The binder, an antibody Fv, covers a patch of helices, loops and neighboring strands on an archaeal bis(5'-nucleosyl)-tetraphosphatase (asymmetrical), where charged side chains lie among hydrophobic ones. All structures and binding outcomes here come from computation, and none has been measured.

Target: MVYGSEKILRCEKSCGAIVYRIEKEEIHILLVQMNRGHWSFPKGNIKRSETEDQTALRELKEETNLEIEIFDGFKQPVSFLSETNTLKDVIYILAKPKSLIIHRQETEIRSIHWFKFEEALDILTYDKDNEILKKALLRINDIQRIL

Starting design: VH: DVQLQESGPSLVKPSQTLSLTCSVTGDSSGDFAMSWIRKFPGNRLEYMGYVYDEEETNYNPSLKSRISITRDTSKNQYYLDLNSVTTEDTATYYCANRRLGYWGQGTLVTVSA VL: DIVLTQSPATLSVTPGNSVSLSCRASQSIGSFLHWYQQKSHESPRLLIKAAKILQSGIPSRFSGSGSGTDFTLSINSVETEDFGMYFCQQYMTGYYTFGGGTKLEIK

Here is the predicted structure of the unmutated complex.
């Protein structure tokens, strides 16, 4: 399989979540800092028996101990090629937290933090995550307009 | 505090490669994304592109055939190479963080025979 | 490409008066617009993030408004240190573009 001009050696599928909450009329976004140092949304590999939503729920619980409520109608795919020629497909859903008690998974996560929306755009390492967060804002605004 | 300093030649001849360095101090993470921007004599600003790692670069389409932006994490330095310059590449060159929240002091590069 | 058109190109003003600077986008960019100030011999300084968010250390006489395609930077009671160039910049895409600038000068 070829992606652009590169030969694909491996494929992976992951699911994750953009988790937001409103505090003092400001949108806050949950980001994780991976042990390598980059900031992204929490995500992890899909298991054979799982739906995308089930994967996101499990990975959020595993990486952050956070339980989430998923908003239907928002699923954003992103694909990219890693340095090892692995095609990575990620699906992000939109969610809110059911509780705010967070414990990081120390083997993978260096830090977990709630950022105000514009701060999240500044701190996210990759442009592909930046693009997805901008799309999430449109959906968040629609959700908040309805209540 | 993070500080950015551009360095390189102030004069480059047409058809040569313009090569600049941005040195970063006050950031020990080595996980810093760097943008290059230039300002032409008529006060027009042009975003040139950025680098984070070898998988995450983005170049201005108008420069894509001539530009390379790279980094050396061991030196905490970032590089701009612009090939085949003409007098129209005369500008003040700035480095900045990825999101352009803070900028270096800039360095004027004149392209002249 | 998202083109940003700033008007006027030059604005002459007597200190103490108020001014508005316009930035118009060729397509909707939501609120993903920054405003910068650049004085002579200085690097650009971020004034306003996300169309409306005044940055720390920037005087309250500066304000931003607008969304979509039409954006305004307002300076209430211009002071002598405000003269210089003003640029808008879109970040709707990762490939940023700048407006052509407005020169604010003493009348």
């Amino acid at each position: 399989m070829v992606y652009g001009s590169e030969k694909i050696l491996r494929c992976e599928k992951s699911c994750g979540a953009i988790v937001y909450r409103i505090e003092k009329e400001e949108i806050h976004i949950l980001l994780v800092q991976m042990n390598r140092g980059h900031w992204s949304f929490p995500k992890g590999n899909i298991k054979r028996s799982e739906t995308e939503d089930q994967t996101a729920l499990r990975e959020l619980k595993e990486e952050t101990n956070l339980e989430i409520e998923i908003f239907d109608g928002f699923k954003q795919p992103v694909s990219f090629l890693s340095e090892t020629n692995t095609l990575k497909d990620v699906i992000y859903i939109l969610a809110k937290p059911k509780s705010l008690i967070i414990h990081r998974q120390e083997t993978e996560i260096r830090s977990i933090h709630w950022f105000k929306f514009e701060e999240a755009l500044d701190i996210l390492t990759y442009d592909k995550d930046n693009e997805i967060l901008k799309k999430a804002l449109l959906r968040i605004n629609d959700i908040q307009r309805i209540l | 505090d993070v500080q950015l300093q551009e360095s390189g030649p102030s004069l480059v001849k047409p058809s040569q490669t313009l090569s600049l360095t941005c040195s970063v101090t006050g950031d020990s993470s080595g996980d810093f994304a760097m943008s290059w921007i230039r300002k032409f004599p008529g006060n027009r600003l042009e975003y040139m592109g950025y680098v984070y790692d070898e998988e995450e670069t983005n170049y201005n389409p108008s420069l894509k055939s001539r530009i390379s932006i790279t980094r050396d994490t061991s030196k905490n330095q970032y590089y701009l190479d612009l090939n085949s310059v003409t007098t129209e590449d005369t500008a003040t060159y700035y480095c900045a963080n990825r999101r352009l929240g803070y900028w270096g002091q800039g360095t004027l590069v004149t392209v002249s025979a | 490409d998202i083109v940003l058109t700033q008007s006027p190109a030059t604005l002459s003003v007597t200190p103490g008066n108020s001014v508005s600077l316009s930035c118009r986008a060729s397509q909707s960019i939501g609120s993903f617009l920054h405003w910068y100030q650049q004085k002579s011999h200085e690097s650009p300084r971020l004034l306003i993030k996300a169309a409306k968010i005044l940055q720390s250390g920037i005087p309250s006489r500066f304000s931003g408004s607008g969304s979509g395609t039409d954006f305004t930077l307002s300076i209430n009671s211009v002071e002598t240190e405000d003269f210089g160039m003003y640029f808008c910049q879109q970040y709707m895409t990762g490939y940023y573009t700048f407006g052509g600038g407005t020169k604010l000068e003493i009348k």

Numbering runs sequentially along each chain. Binder residues are marked heavy-chain or light-chain, and unmarked residues are the target's. At the outset, the heavy chain lies over H38, E83 and L124 to D127, while the light chain follows the helices bearing E118 and K134. Each step mutates the parent, the best design so far.

Step 1 combines heavy-chain Y50W with light-chain K49R+I53L, and predicted binding is much weaker. In the parent, heavy-chain Y50 rests against D127 and hydrogen-bonds to it, light-chain K49 pairs with D122, and light-chain I53 grazes E118. Tryptophan adds bulk and lacks the hydroxyl, which may disturb the fit at D127, but the variant has no reliable pose to inspect.

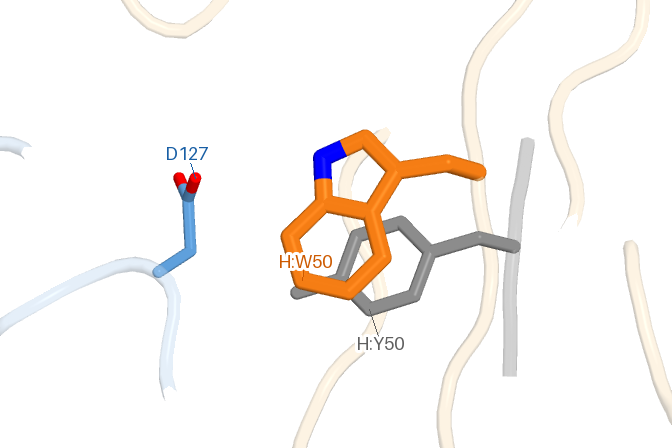
Heavy-chain Y50W beside D127, with the old side chain gray, the new one orange and the target blue. Dashes in these pictures mark polar contacts in a single prediction; only those that persist from model to model count as bonds in the text.

Step 2, light-chain F32Y+I53M+T93I, underperforms badly in silico and cannot be placed with confidence. Light-chain F32 in CDR-L1 normally lies against F117, K134 and L137, whereas the other mutated residues hardly reach the target. An added hydroxyl may suit that largely nonpolar site poorly.

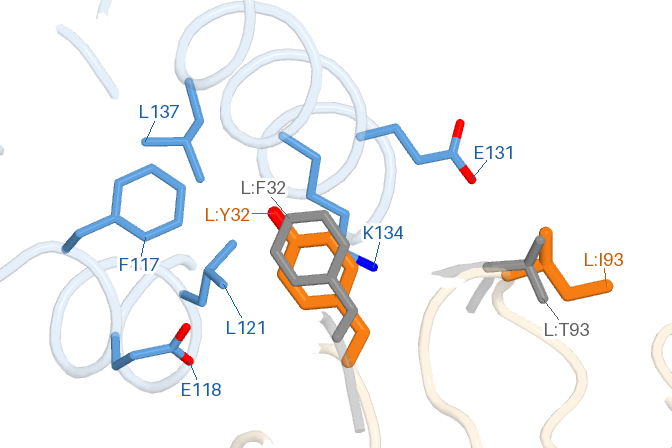
Light-chain F32Y+T93I near F117, E131, K134 and L137.

With heavy-chain Y52A+E56N and light-chain T93S in step 3, computed binding goes down. The parent's heavy-chain Y52 covers T125 and Y126, and heavy-chain E56 touches Y126 and bonds to the D127 backbone, despite their like charges. Light-chain T93 is peripheral. The variant's pose is too uncertain to show which change matters.

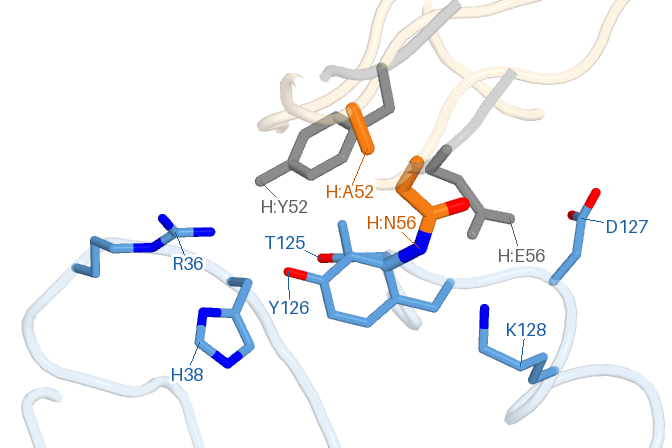
Heavy-chain Y52A+E56N near T125, Y126 and D127.

Step 4 makes heavy-chain R99Q and light-chain F32L+Y91F+T93A, giving a far poorer predicted binder. It removes the charge that heavy-chain R99 offers D127, the light-chain F32 ring, and the hydroxyl through which light-chain Y91 can bond to E118. No dependable pose emerges, so these losses cannot be weighed separately.

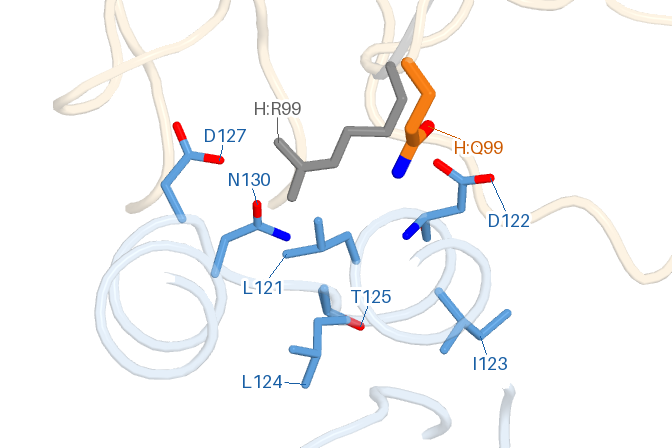
Heavy-chain R99Q, laid onto the parent's pose, near L124 and D127.

In step 5, heavy-chain E54F+R98F with light-chain F32W sends computed binding sharply down, leaving the pose unresolved. Heavy-chain E54 no longer puts a negative charge beside E83, but heavy-chain R98 gives up its salt bridge to D127. Tryptophan may also be too large for the site between F117, K134 and L137.

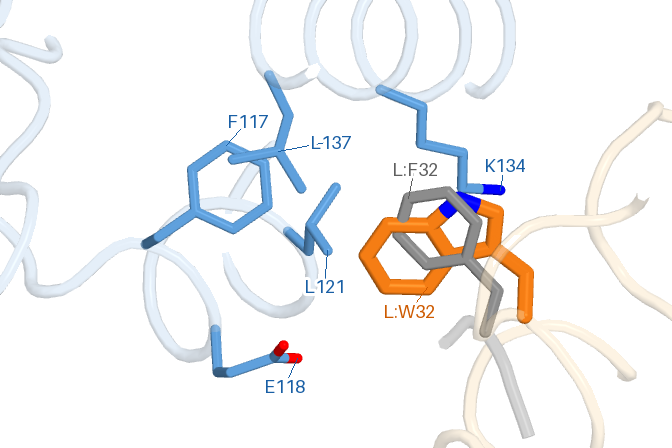
Light-chain F32W beside F117, K134 and L137.

Step 6 is light-chain K49F+M92R+T93Y, and predicted binding falls steeply, with no trustworthy pose. Phenylalanine cannot replace the salt bridge from framework residue light-chain K49 to D122. Light-chain M92 bonds to K134 through its backbone, and an arginine there might bring unwelcome positive charge near that lysine.

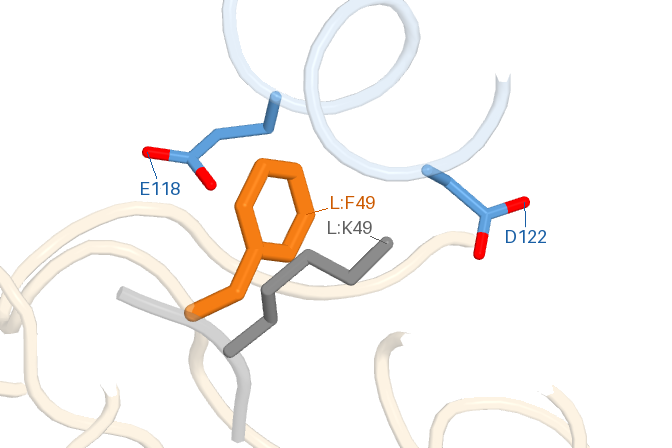
Light-chain K49F beside E118 and D122.

Heavy-chain Y50L+N58D and light-chain Y91Q+G94P, in step 7, underperform by a wide margin in silico. The tyrosines that bond to D127 and E118 are replaced, and heavy-chain D58 adds an acid near D127. Proline also lacks the backbone NH with which light-chain G94 could bond to E131. Any of these may contribute, as the modelled placement is unreliable.

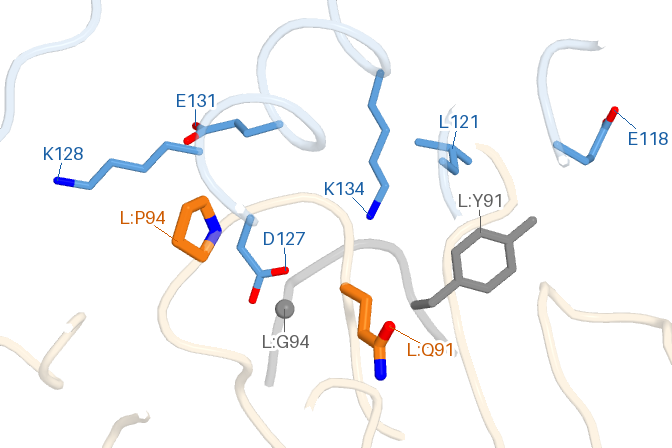
Light-chain Y91Q+G94P near E118, E131 and K134.

Step 8, heavy-chain S29F+R98K+R99T, outperforms the parent in silico and is carried forward. Both CDR-H3 arginines had formed salt bridges with D127. Now heavy-chain K98 hydrogen-bonds to N130 and the backbones of L121 and L124, while heavy-chain T99 sits against D122 and bonds to it. Heavy-chain F29 makes no lasting contact. Light-chain Y91 gains packing against E118, and heavy-chain E55 loses its bond to the E83 backbone. Lysine's compact ammonium group may suit this cluster of acceptors, though no mutation is tested alone.

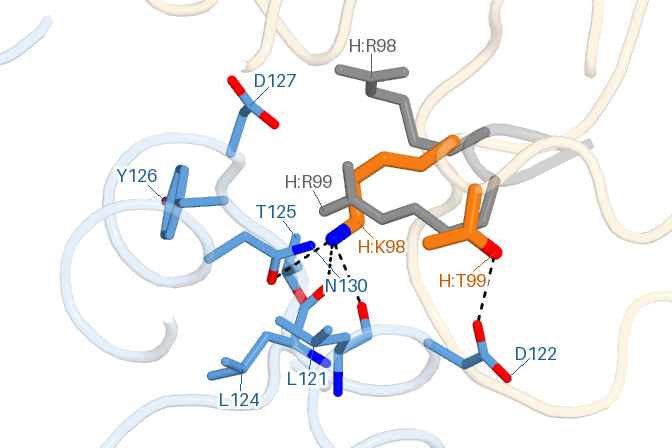
Heavy-chain R98K+R99T among L121, D122, L124, D127 and N130.

Step 9 tries heavy-chain D31Y+G101S, and predicted binding is essentially unchanged, so the parent stays. Heavy-chain D31, which bonded to the H38 backbone in the starting design, has no stable contact in this parent. The tyrosine reaches G37, and light-chain M92 regains its backbone bond to K134, while heavy-chain position 101 stays out of contact. These additions bring no clear benefit.

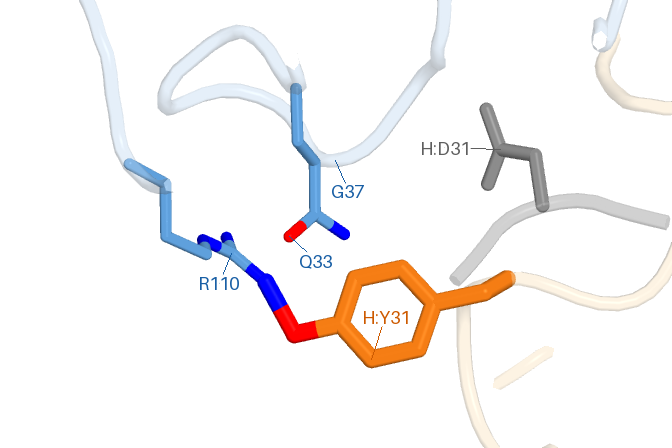
Heavy-chain D31Y near Q33, G37 and R110.

Heavy-chain D31Y+Y52A, step 10, yields a better predicted binder and becomes the parent. Heavy-chain A52 still touches Y126 but leaves T125, which heavy-chain K98 now meets. Light-chain Y96 gains a bond to D127, and the light-chain M92 bond to K134 returns. Heavy-chain Y31 has no persistent contact. Removing a ring may let neighbors settle closer, but heavy-chain Y52A was also in the unsuccessful step 3, so any benefit seems to depend on context.

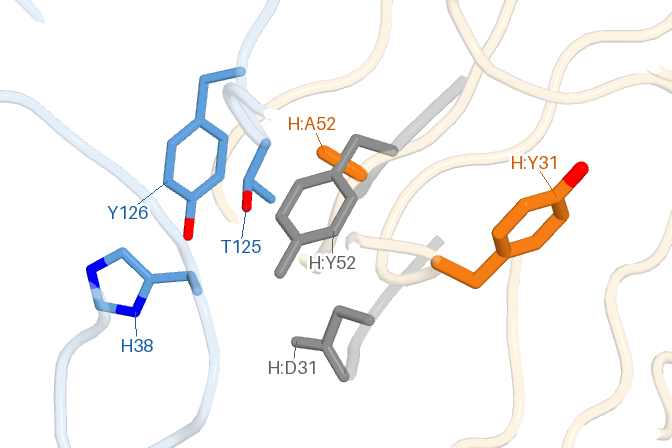
Heavy-chain D31Y+Y52A near H38, T125 and Y126.

For step 11, heavy-chain F32L+D53S+E56N with light-chain G94T, predicted binding is weaker. Heavy-chain F32 had covered G37, H38 and T125, whereas leucine only brushes D122. Serine gives up the heavy-chain D53 salt bridge to R36 and hydrogen bond to Y126. Heavy-chain N56 bonds to the T125 backbone and light-chain T94 meets D127, but the light-chain K49 salt bridge to D122 disappears. The losses appear to outweigh the gains.

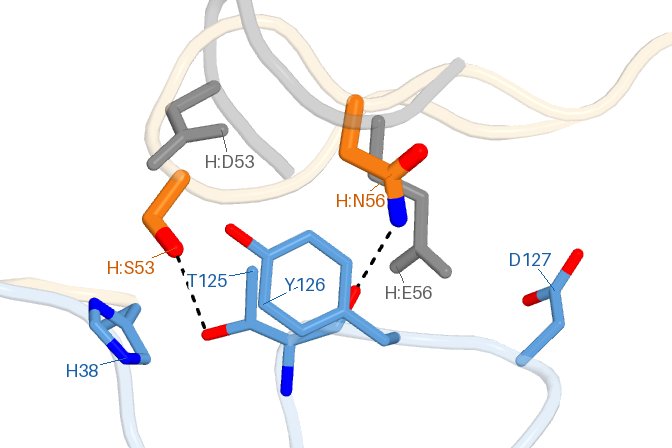
Heavy-chain D53S+E56N near T125, Y126 and D127, with the parent laid onto the new pose.

Step 12 pairs heavy-chain E54D with light-chain F32I, and computed binding drops heavily. Aspartate shortens the side chain near E83 without removing its charge, and branched isoleucine may not reproduce the flat ring against F117, K134 and L137. As with every replacement of light-chain F32 so far, no convincing pose results, although other mutations always accompany it.

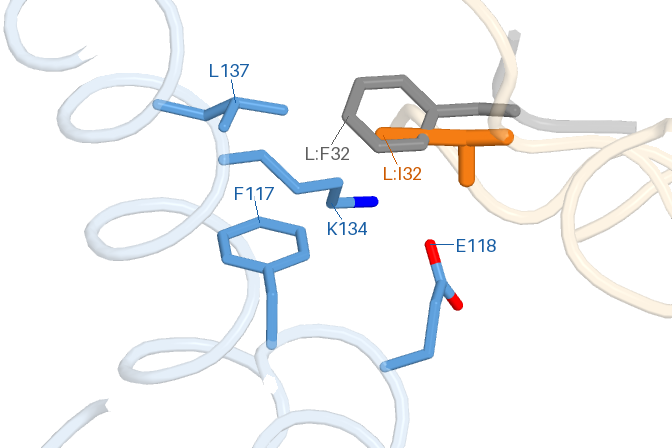
Light-chain F32I, laid onto the parent's pose, beside F117, K134 and L137.

Step 13 brings heavy-chain G30I+F32H and light-chain K49R+G94R, a much poorer predicted binder. Heavy-chain H32 keeps T125 but loses G37 and H38, and the heavy-chain D53 salt bridge to R36 goes too. Heavy-chain I30 and light-chain R94 offer little contact. Light-chain R49 pairs with both E118 and D122, so added salt bridges evidently need not improve the whole design.

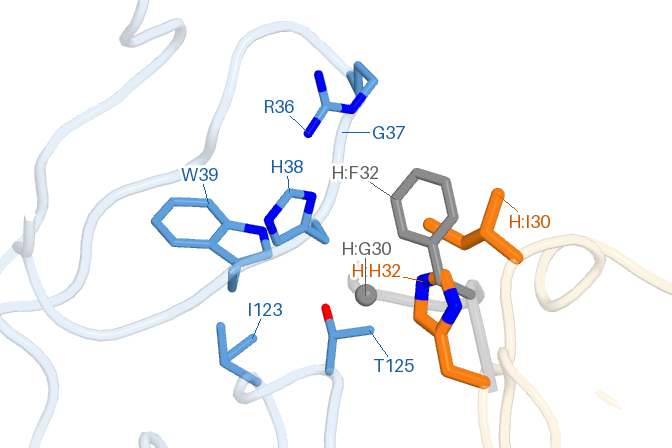
Heavy-chain G30I+F32H near R36, G37, H38 and T125.

In step 14, heavy-chain F32Q with light-chain Y91H underperforms in silico. Glutamine loses the phenylalanine's contacts with G37, H38 and T125. Light-chain H91 keeps the backbone bond to K134 but not the bond to E118, perhaps because histidine has a shorter reach. Light-chain K49 newly leans on E118, apparently without compensating.

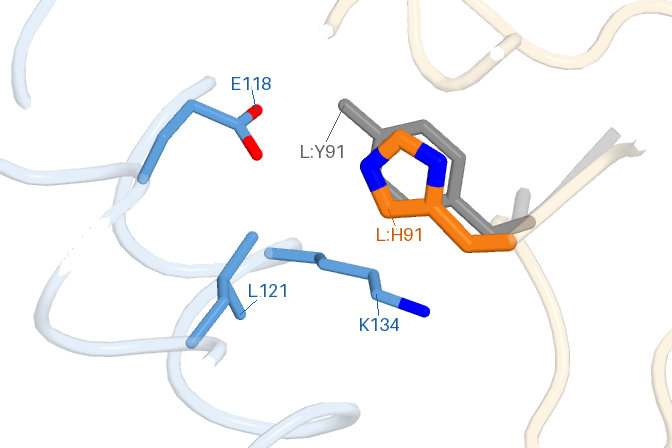
Light-chain Y91H beside E118, L121 and K134.

Step 15 joins heavy-chain E56N+T57K to light-chain G30Y+M92Q, and computed binding goes up, making this the parent. Heavy-chain N56 stays against Y126, shedding a negative charge along with bonds to the D127 and K128 backbones. Light-chain Y30 reaches hydrophobic L138, light-chain Q92 keeps the backbone bond to K134, and heavy-chain K57 makes no stable contact. Heavy-chain Y31 now lies against G37 and H38 and bonds to Y126, while light-chain Y96 releases D127. The new aromatic packing is a plausible cause, especially as heavy-chain E56N also appeared in the weaker variants of steps 3 and 11.

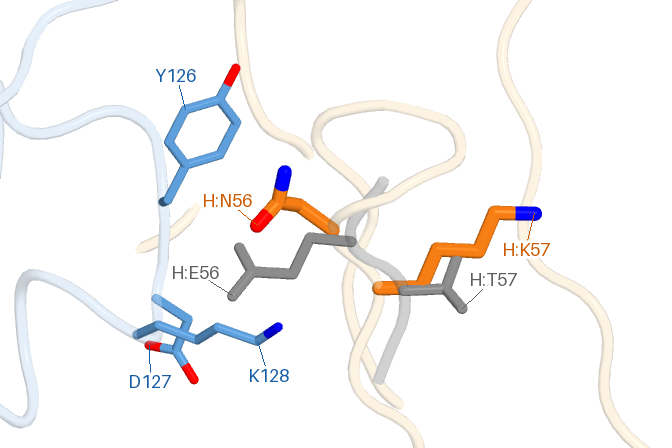
Heavy-chain E56N+T57K near Y126, D127 and K128.

With heavy-chain Y31I+D53Y and light-chain Y91A+G94N in step 16, predicted binding is far weaker. Heavy-chain Y31 had spanned R36 to H38, T125 and Y126, and isoleucine holds none of these contacts. Heavy-chain Y53 trades Y126 for H38 and the R36 backbone, and light-chain A91 lets go of E118 and L121. New bonds from light-chain N94 to D127 and E131, and from heavy-chain E54 to R36, seem unable to offset the lost tyrosines.

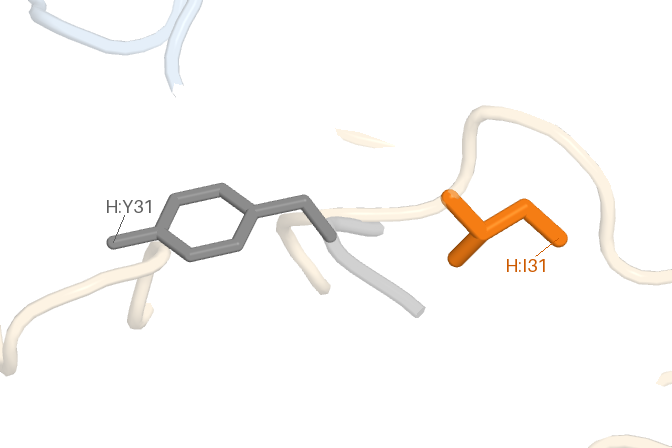
Heavy-chain Y31I, with the parent laid onto the new pose and no target residue close enough to draw.

Step 17, heavy-chain N97R+G101S with light-chain Q55V, is a poorer predicted binder. None of these positions had a stable contact before. Heavy-chain R97 now forms a salt bridge with D122 and heavy-chain S101 bonds to it, while light-chain V55 stays clear. However, heavy-chain Y31 loses its bond to Y126, heavy-chain D53 its packing there, and heavy-chain K98 its contact with T125. Engaging D122 further may draw the heavy chain off that loop.

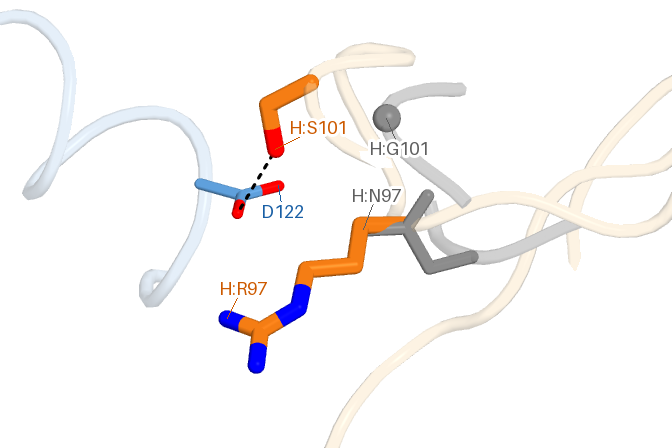
Heavy-chain N97R+G101S beside D122.

The best design overall comes from step 15 and carries heavy-chain S29F+D31Y+Y52A+E56N+T57K+R98K+R99T and light-chain G30Y+M92Q. It far outperforms the starting design in silico, with a confidently modelled interface.

Final design: VH: DVQLQESGPSLVKPSQTLSLTCSVTGDSFGYFAMSWIRKFPGNRLEYMGYVADEENKNYNPSLKSRISITRDTSKNQYYLDLNSVTTEDTATYYCANKTLGYWGQGTLVTVSA VL: DIVLTQSPATLSVTPGNSVSLSCRASQSIYSFLHWYQQKSHESPRLLIKAAKILQSGIPSRFSGSGSGTDFTLSINSVETEDFGMYFCQQYQTGYYTFGGGTKLEIK

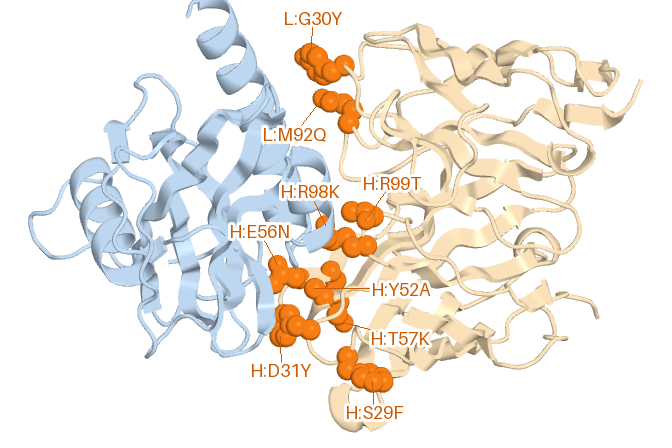
The final complex, with the target pale blue, the binder pale orange and side chains that differ from the start as orange spheres.

The predictions favor a binder that holds both the L124 to Y126 loop and the flanking helices, though the evidence comes from combined mutations. On the heavy chain, they favor tyrosine at 31 across R36, H38 and Y126, tyrosine at 50 against D127, and small alanine at 52 with aspartate at 53 beside Y126. Heavy-chain lysine at 98 supplies a donor to N130 and nearby backbone, and threonine at 99 offers a small polar partner for D122.

On the light chain, the preferred residues are phenylalanine at 32 against F117, K134 and L137, tyrosine at 91 for E118, lysine at 49 for D122, and tyrosine at 30 over L138. Light-chain positions 92 and 94 bind through their backbones in the model, with glycine favored at 94. The predictions argue against replacing either chain's F32, light-chain Y91 or heavy-chain Y50, and against adding polar contacts at the expense of packing around H38, T125 and Y126.